Designing an antibody Fv against molybdopterin-guanine dinucleotide biosynthesis protein B

The surface covered by this antibody is formed by two helical stretches and nearby loops of molybdopterin-guanine dinucleotide biosynthesis protein B, from an uncultured Oscillibacter species. It offers nonpolar side chains, including several alanines, along with exposed backbone at the end of a helix and a few charged groups.

Target sequence: MAEVYVFAAWSGTGKTAYLEKLIFCLGQLGLTAAVVKHDVHGLALDRPGKDSRRLFQAGAEATAVVCGGEVLLHRRDEPTLEEVLALLPPADLVLVEGFKASCYPKIAIYRAASGKPLAAEPEECLAVVTDTVLDVSCPQFPLDEPAALAAFLAARHSGG

Starting Fv: VH: EVQLQQSGPGLVKPSQTLSLTCAISGDSITGLLSSWNWIRQSPSRGLEWLGRTFVYSGLRNDYAVSVKSRITINPDTSKNQFSLQLNSVTPEDTAVYYCARKALEVESGFGIFQSEVWGQGTMVTVSS VL: QAVVTQPASVSGSPGQSITISCTGTSSDPLYLEFVSWYQQHPGKAPKLIIYEVSKRPSGISYRFSGSKSGNTASLTISGLQAEDEANYYCSSFNRNQSFGGGTKVTVL

A model of the two together, with the target as the first chain:
Amino acid sequence: MAEVYVFAAWSGTGKTAYLEKLIFCLGQLGLTAAVVKHDVHGLALDRPGKDSRRLFQAGAEATAVVCGGEVLLHRRDEPTLEEVLALLPPADLVLVEGFKASCYPKIAIYRAASGKPLAAEPEECLAVVTDTVLDVSCPQFPLDEPAALAAFLAARHSGG
Amino acid sequence: EVQLQQSGPGLVKPSQTLSLTCAISGDSITGLLSSWNWIRQSPSRGLEWLGRTFVYSGLRNDYAVSVKSRITINPDTSKNQFSLQLNSVTPEDTAVYYCARKALEVESGFGIFQSEVWGQGTMVTVSS
Amino acid sequence: QAVVTQPASVSGSPGQSITISCTGTSSDPLYLEFVSWYQQHPGKAPKLIIYEVSKRPSGISYRFSGSKSGNTASLTISGLQAEDEANYYCSSFNRNQSFGGGTKVTVL
């Protein structure tokens, strides 16, 4: 059973860079992760002008690209978070960027220099990732030490 | 203090199975945030990670692509040991084999750090 | 195949500083973010001396330091001593661990 965690952060906090390092650390601990990202700005593929993107823009219901142990499926859909989660291959954890209104455990990422408040209510947070001490009751993990949160998640996965 | 002691035959005939055992003292194989690894070293290939097992997270195994079809790593919690089996060996599998514990540790006042403990090494020759 | 490349040898005199490079491929620079360094004396198992680019495990001398710039990680040994004469391996991590070819350090 995949354990789902929602990461809440404002732009400019370095959320994507943090998650990259977190995923790596989880892998060092023997945990697989899938990622769900809610992106309101539209999808950007790695290579502009790629044939599959051109075929999709021409009206294809879906395109699939299979290469070197990878698959990219691009389809027209407006799924709920639950529907997206049901589509994922097996993983130990699912890390969700966005979908802040969901019922899943929430982890807020905070950077003091961003000038923005915590991106979620402190009461909703399972944990916070931060570069300064916050006045919250949940566990706090250093922003520059993704291994600390990875260890916390690994321990929860092993024994609840 | 964690120590790893390796055992197993040093000579294996081609097409047979290489089997090695790594005994753990000073820690449990079920230890939190620990992986139990096999690595080999030869003059022609250098250091080569073969695979690992995680016991604390539900008996997970990760294997190097180069040996994935031939390798098995088995933990034995009752003996506090883990083993390597490599099937269908060839002279190319001649190497020094190491077991290793790789773990995240909590040190009071210093946070979390990575540590490794390696076994003494076992020279395995694959020859007729 | 090794993902990272190291020089075959580096030498220095006692008390000097030396630097060993570890260069990744252009196609997968993320591997270098979690570079480790190992020291191996003849007949001994490798010993982890640096992890996550620049962190030292407990008991490792401050004379060993690590850094990264672009696609290259570096191990620096300051105050070179005779016992530092060994082979040094960089390693990158993903789901698999990959090792460089090793660098023989000679103390003159």

HC and LC mark the binder's heavy and light chains, and residues without a chain label belong to the target. Numbering is sequential along each chain and follows no antibody scheme. All structures and outcomes are computed rather than measured, with the effect of each substitution inferred from a modelled interface.

Design 1 introduces HC F54→M + HC S57→R + LC E33→T + LC E52→L into the starting Fv, and predicted affinity decreases sharply. Originally, HC F54 lies against Q28, L29 and G30, and LC E33 forms a salt bridge with K21, while the other two positions only graze the target. The variant cannot be placed reliably, so its contacts are unknown. Losing both an aromatic ring and a charge pair is a plausible cause. The starting Fv remains the running best.

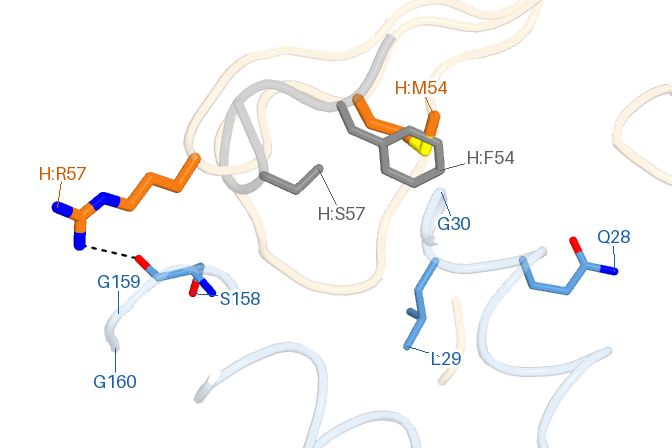
HC S57→R and HC F54→M near Q28, L29, G30 and S158, with old side chains gray, new ones orange and target residues blue. Each close-up shows one of several predicted models, with close polar atoms joined by dashes; the description keeps to bonds found in a majority of the models.

In design 2, HC R60→Q alone is predicted to be damaging. The arginine rests on G30, hydrogen bonds to its backbone and pairs with the negative charge of D92. Glutamine can still donate hydrogen bonds, but it is shorter and neutral. No dependable pose emerges, though the result suggests that charge or reach matters here.

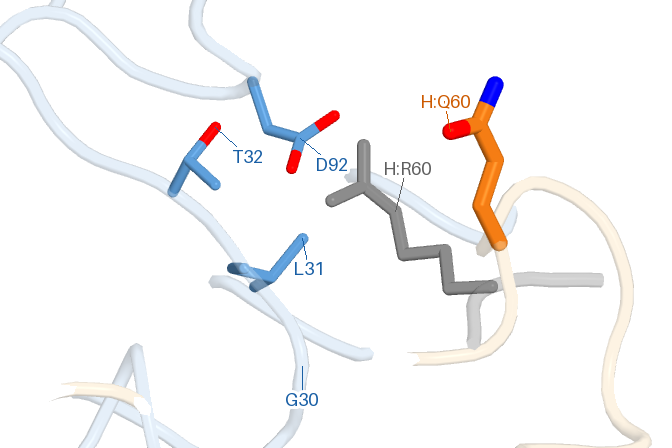
HC R60→Q beside G30, L31, T32 and D92.

Design 3 combines HC L32→R + HC Y56→Q + LC F34→W + LC K55→Y, and computed binding goes down steeply. In the running best, HC Y56 hydrogen bonds to the L29 backbone and LC F34 fits against K21, F24 and C25. The other two residues are peripheral. Glutamine may fall short of that backbone and tryptophan may crowd the helix, but the new geometry is too uncertain to tell.

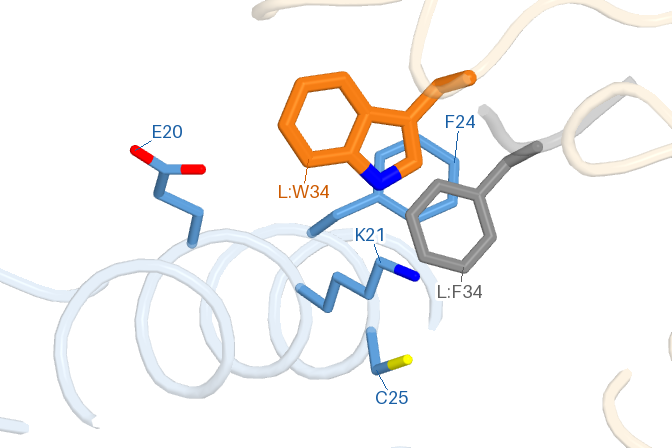
LC F34→W with E20, K21, F24 and C25.

Design 4, HC F54→T + HC R60→H + LC F34→E + LC F93→V, is expected to reduce affinity greatly. It removes three phenylalanines that cover the stretch from K21 to G30, including LC F93 on F24 and Q28. Histidine, short and mostly neutral, is also a poor stand-in for the arginine facing D92. With no trustworthy model of the complex, the loss cannot be divided among these substitutions.

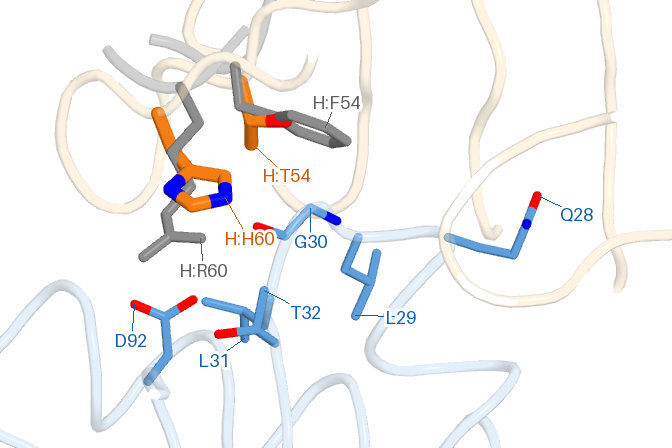
HC R60→H and HC F54→T around Q28, L29, G30 and D92.

With HC L32→S + HC L104→E + LC K55→Y + LC F93→Y, design 5 has much reduced predicted binding. HC L104 normally meets L29, leucine against leucine. A glutamate there would bring a charge onto a nonpolar patch, and tyrosine at LC 93 would need room for a hydroxyl near F24 and Q28. Either could contribute, although the variant's own placement is unresolved.

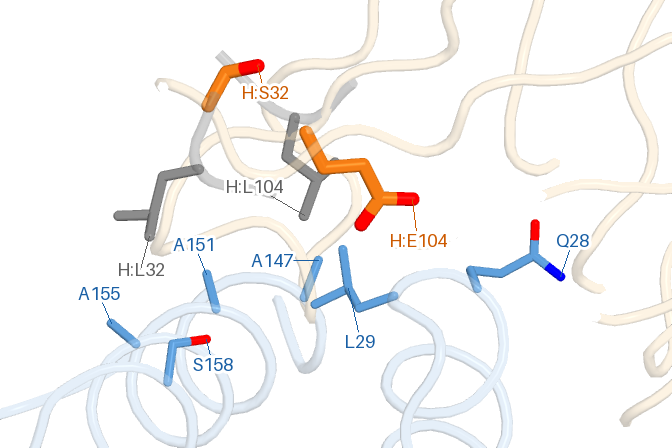
HC L104→E and HC L32→S, laid onto the earlier design's pose, near L29, A147, A151, A155 and S158.

Design 6 carries HC F54→L + HC Y56→N + HC I112→R + LC F93→T and is predicted to be severely damaging. Three aromatic residues around F24 and Q28 to G30 become smaller, and the isoleucine resting on A148 becomes long and charged. An alanine methyl group offers nothing to offset a buried charge. This reading rests on the old contacts, since the new ones cannot be established.

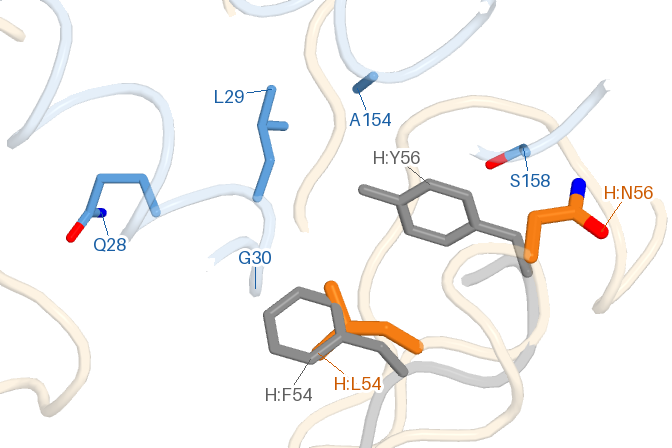
HC F54→L and HC Y56→N near Q28, L29, G30, A154 and S158.

For design 7, HC F54→H + LC F34→Y + LC N94→V + LC R95→Y, predicted affinity decreases by a wide margin, and no clear binding mode is found. Two contacting rings become more polar, which may suit their surroundings less well. LC N94 has a hydrogen bond to Q28 that involves backbone, and a branched valine could disturb it by reshaping the loop. LC R95 only brushes T32.

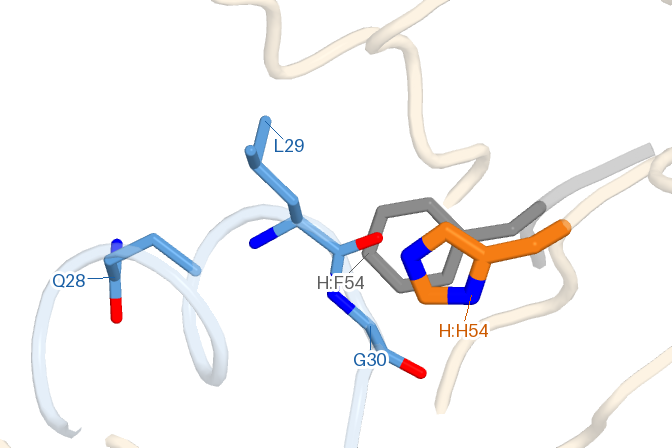
HC F54→H next to Q28, L29 and G30.

Design 8 tests HC S57→R by itself, and it is predicted to be tolerated. Where serine hardly reaches G30 and S158, arginine lies along G30 and L31, hydrogen bonds to the G30 backbone and forms a salt bridge with D92. Meanwhile LC F93 loses its contact with F24, which may cancel the gain. The result also suggests that this arginine alone does not account for design 1. With no net benefit, it is not carried forward.

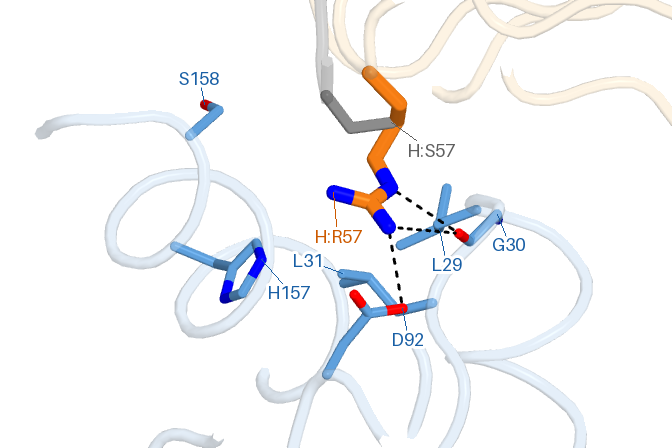
HC S57→R with G30, L31, D92 and S158.

In design 9, HC L32→Q + HC L33→I + HC I112→A + LC F93→N, computed binding goes down. HC L33 ordinarily spans the two helices by touching L29 and A151. Isoleucine changes its shape, alanine at HC 112 offers less surface to A148, and asparagine at LC 93 removes a ring. Poorer nonpolar packing is a reasonable inference, though no reliable pose confirms it.

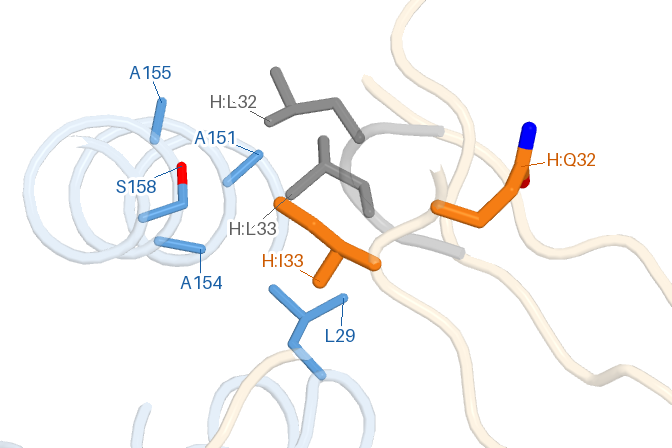
HC L33→I and HC L32→Q facing L29, A151, A155 and S158.

Design 10, HC L33→G, is expected to reduce affinity. Without a side chain, this position loses A151 and keeps only a faint contact with L29. HC I112 gains a backbone hydrogen bond with E145, but that apparently does not repay the lost packing. The running best is still the starting Fv.

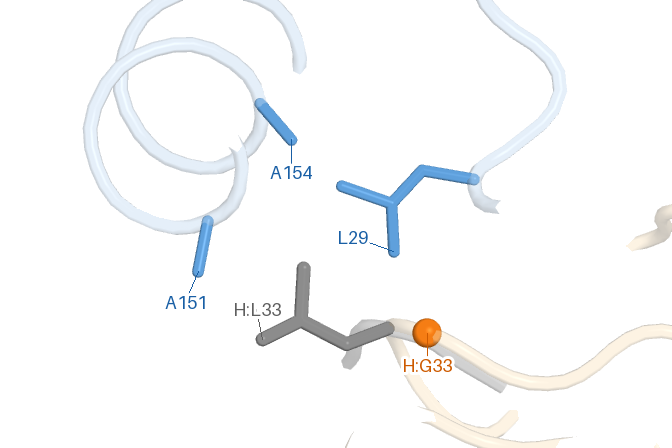
HC L33→G opposite L29, A151 and A154.

Design 11 makes the substitution HC I112→V, and predicted affinity increases. Isoleucine contacts A148, whereas valine, one carbon smaller, sits against both A147 and A148. Alanines leave a helix face fairly flat, and a compact branched side chain may settle onto it more closely. This design becomes the running best.

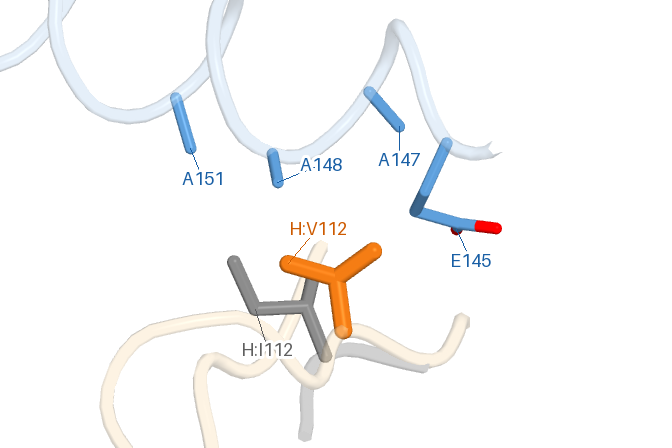
HC I112→V beside E145, A147, A148 and A151.

On that background, design 12 adds HC E107→L + HC F110→G + LC V35→A + LC N96→G, a set predicted to be advantageous. None of the replaced residues has a persistent target contact. Afterwards, HC G110 just reaches A148 and LC G96 just reaches Q28, while HC R52 loses its hydrogen bond to the G27 backbone. These contacts do not explain the gain. The glycines might let the loops adjust, but no single substitution can be credited. All four join HC V112 in the running best.

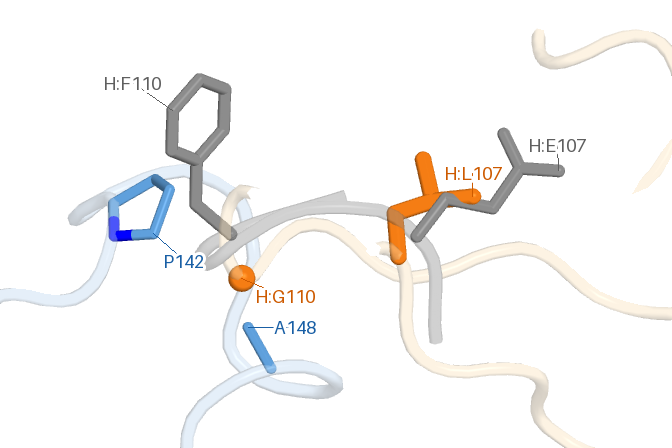
HC F110→G and HC E107→L, shown with P142 and A148.

Design 13 applies HC F54→L + HC S108→G + HC Q114→E + LC F34→Y, and predicted binding is reduced. HC L54 retains G30 but gives up Q28 and L29. LC Y34 stays on F24 and C25 and trades packing on K21 for a hydrogen bond to its backbone, while the other two positions make little or no contact. Elsewhere, HC R52 gains hydrogen bonds to the G27 and Q28 backbone, but packing is lost between HC Y56 and S158, LC E33 and K21, and LC F93 and F24. The added hydrogen bonds seem not to compensate, and the design is set aside.

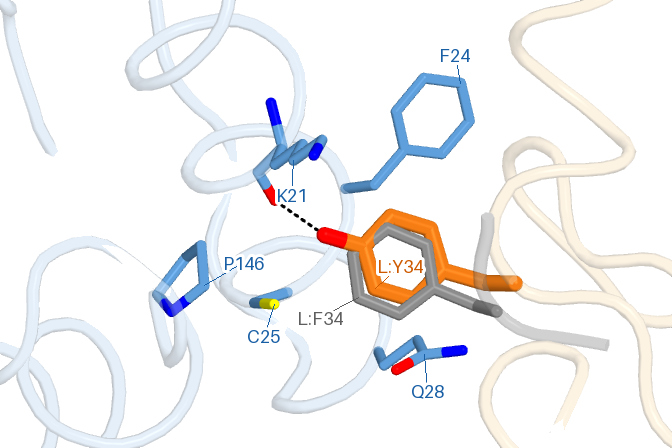
LC F34→Y among K21, F24, C25 and Q28.

With HC G109→N in design 14, predicted binding is essentially unchanged. Neither glycine nor asparagine engages the target steadily, consistent with a loop position outside the interface. The glycine is retained.

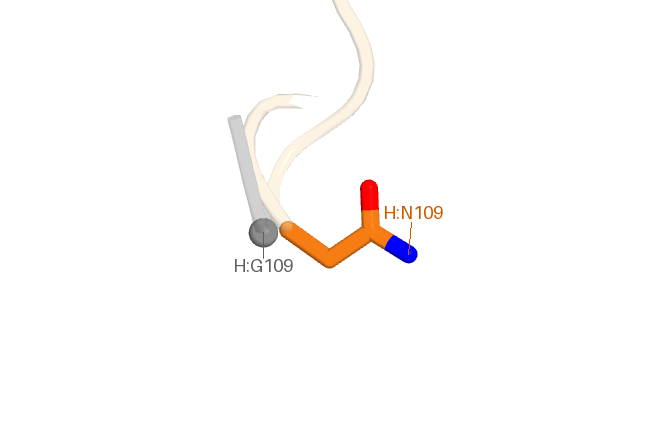
HC G109→N, with no target residue close enough to be drawn.

The overall best is design 12, which carries HC E107→L + HC F110→G + HC I112→V + LC V35→A + LC N96→G. Its predicted binding is greatly improved over the start, although confidence in the modelled interface is only moderate.

Final Fv: VH: EVQLQQSGPGLVKPSQTLSLTCAISGDSITGLLSSWNWIRQSPSRGLEWLGRTFVYSGLRNDYAVSVKSRITINPDTSKNQFSLQLNSVTPEDTAVYYCARKALEVLSGGGVFQSEVWGQGTMVTVSS VL: QAVVTQPASVSGSPGQSITISCTGTSSDPLYLEFASWYQQHPGKAPKLIIYEVSKRPSGISYRFSGSKSGNTASLTISGLQAEDEANYYCSSFNRGQSFGGGTKVTVL

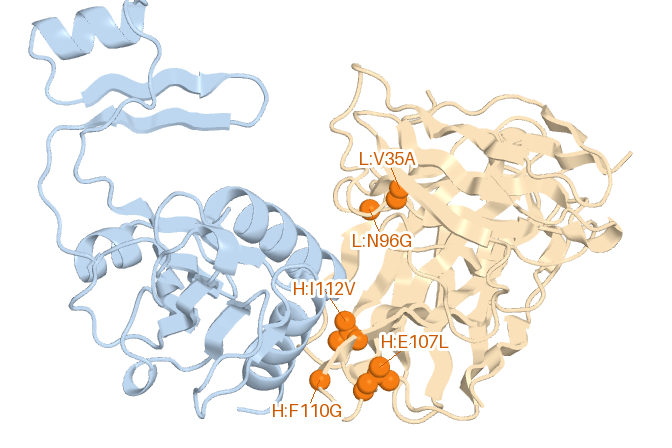
The whole final complex, with the target pale blue, the binder pale orange and side chains that differ from the start as orange spheres.

The predictions favor a binder that covers both helices with closely fitting nonpolar side chains. Phenylalanines at LC 34, LC 93 and HC 54 follow the surface from K21 to G30. Leucines at HC 33 and HC 104 link L29 to the alanine-rich helix, where valine at HC 112 is preferred to isoleucine. Around this core, HC R52 hydrogen bonds to Q28 and HC Y56 to the L29 backbone, and charges are matched by HC R60 with D92, LC E33 with K21 and LC K55 with E145. Single substitutions support the choices at HC 33, HC 60 and HC 112, while the rest are inferred from contacts and combined changes.

The predictions also favor keeping the four substitutions of design 12 as a group, despite their scant contact. They argue against removing the HC 33 side chain or the HC 60 arginine and, less directly, against shrinking the aromatic residues or placing charges on L29 and the alanines. Extra hydrogen bonds or salt bridges bring no predicted gain here when they come at the expense of packing.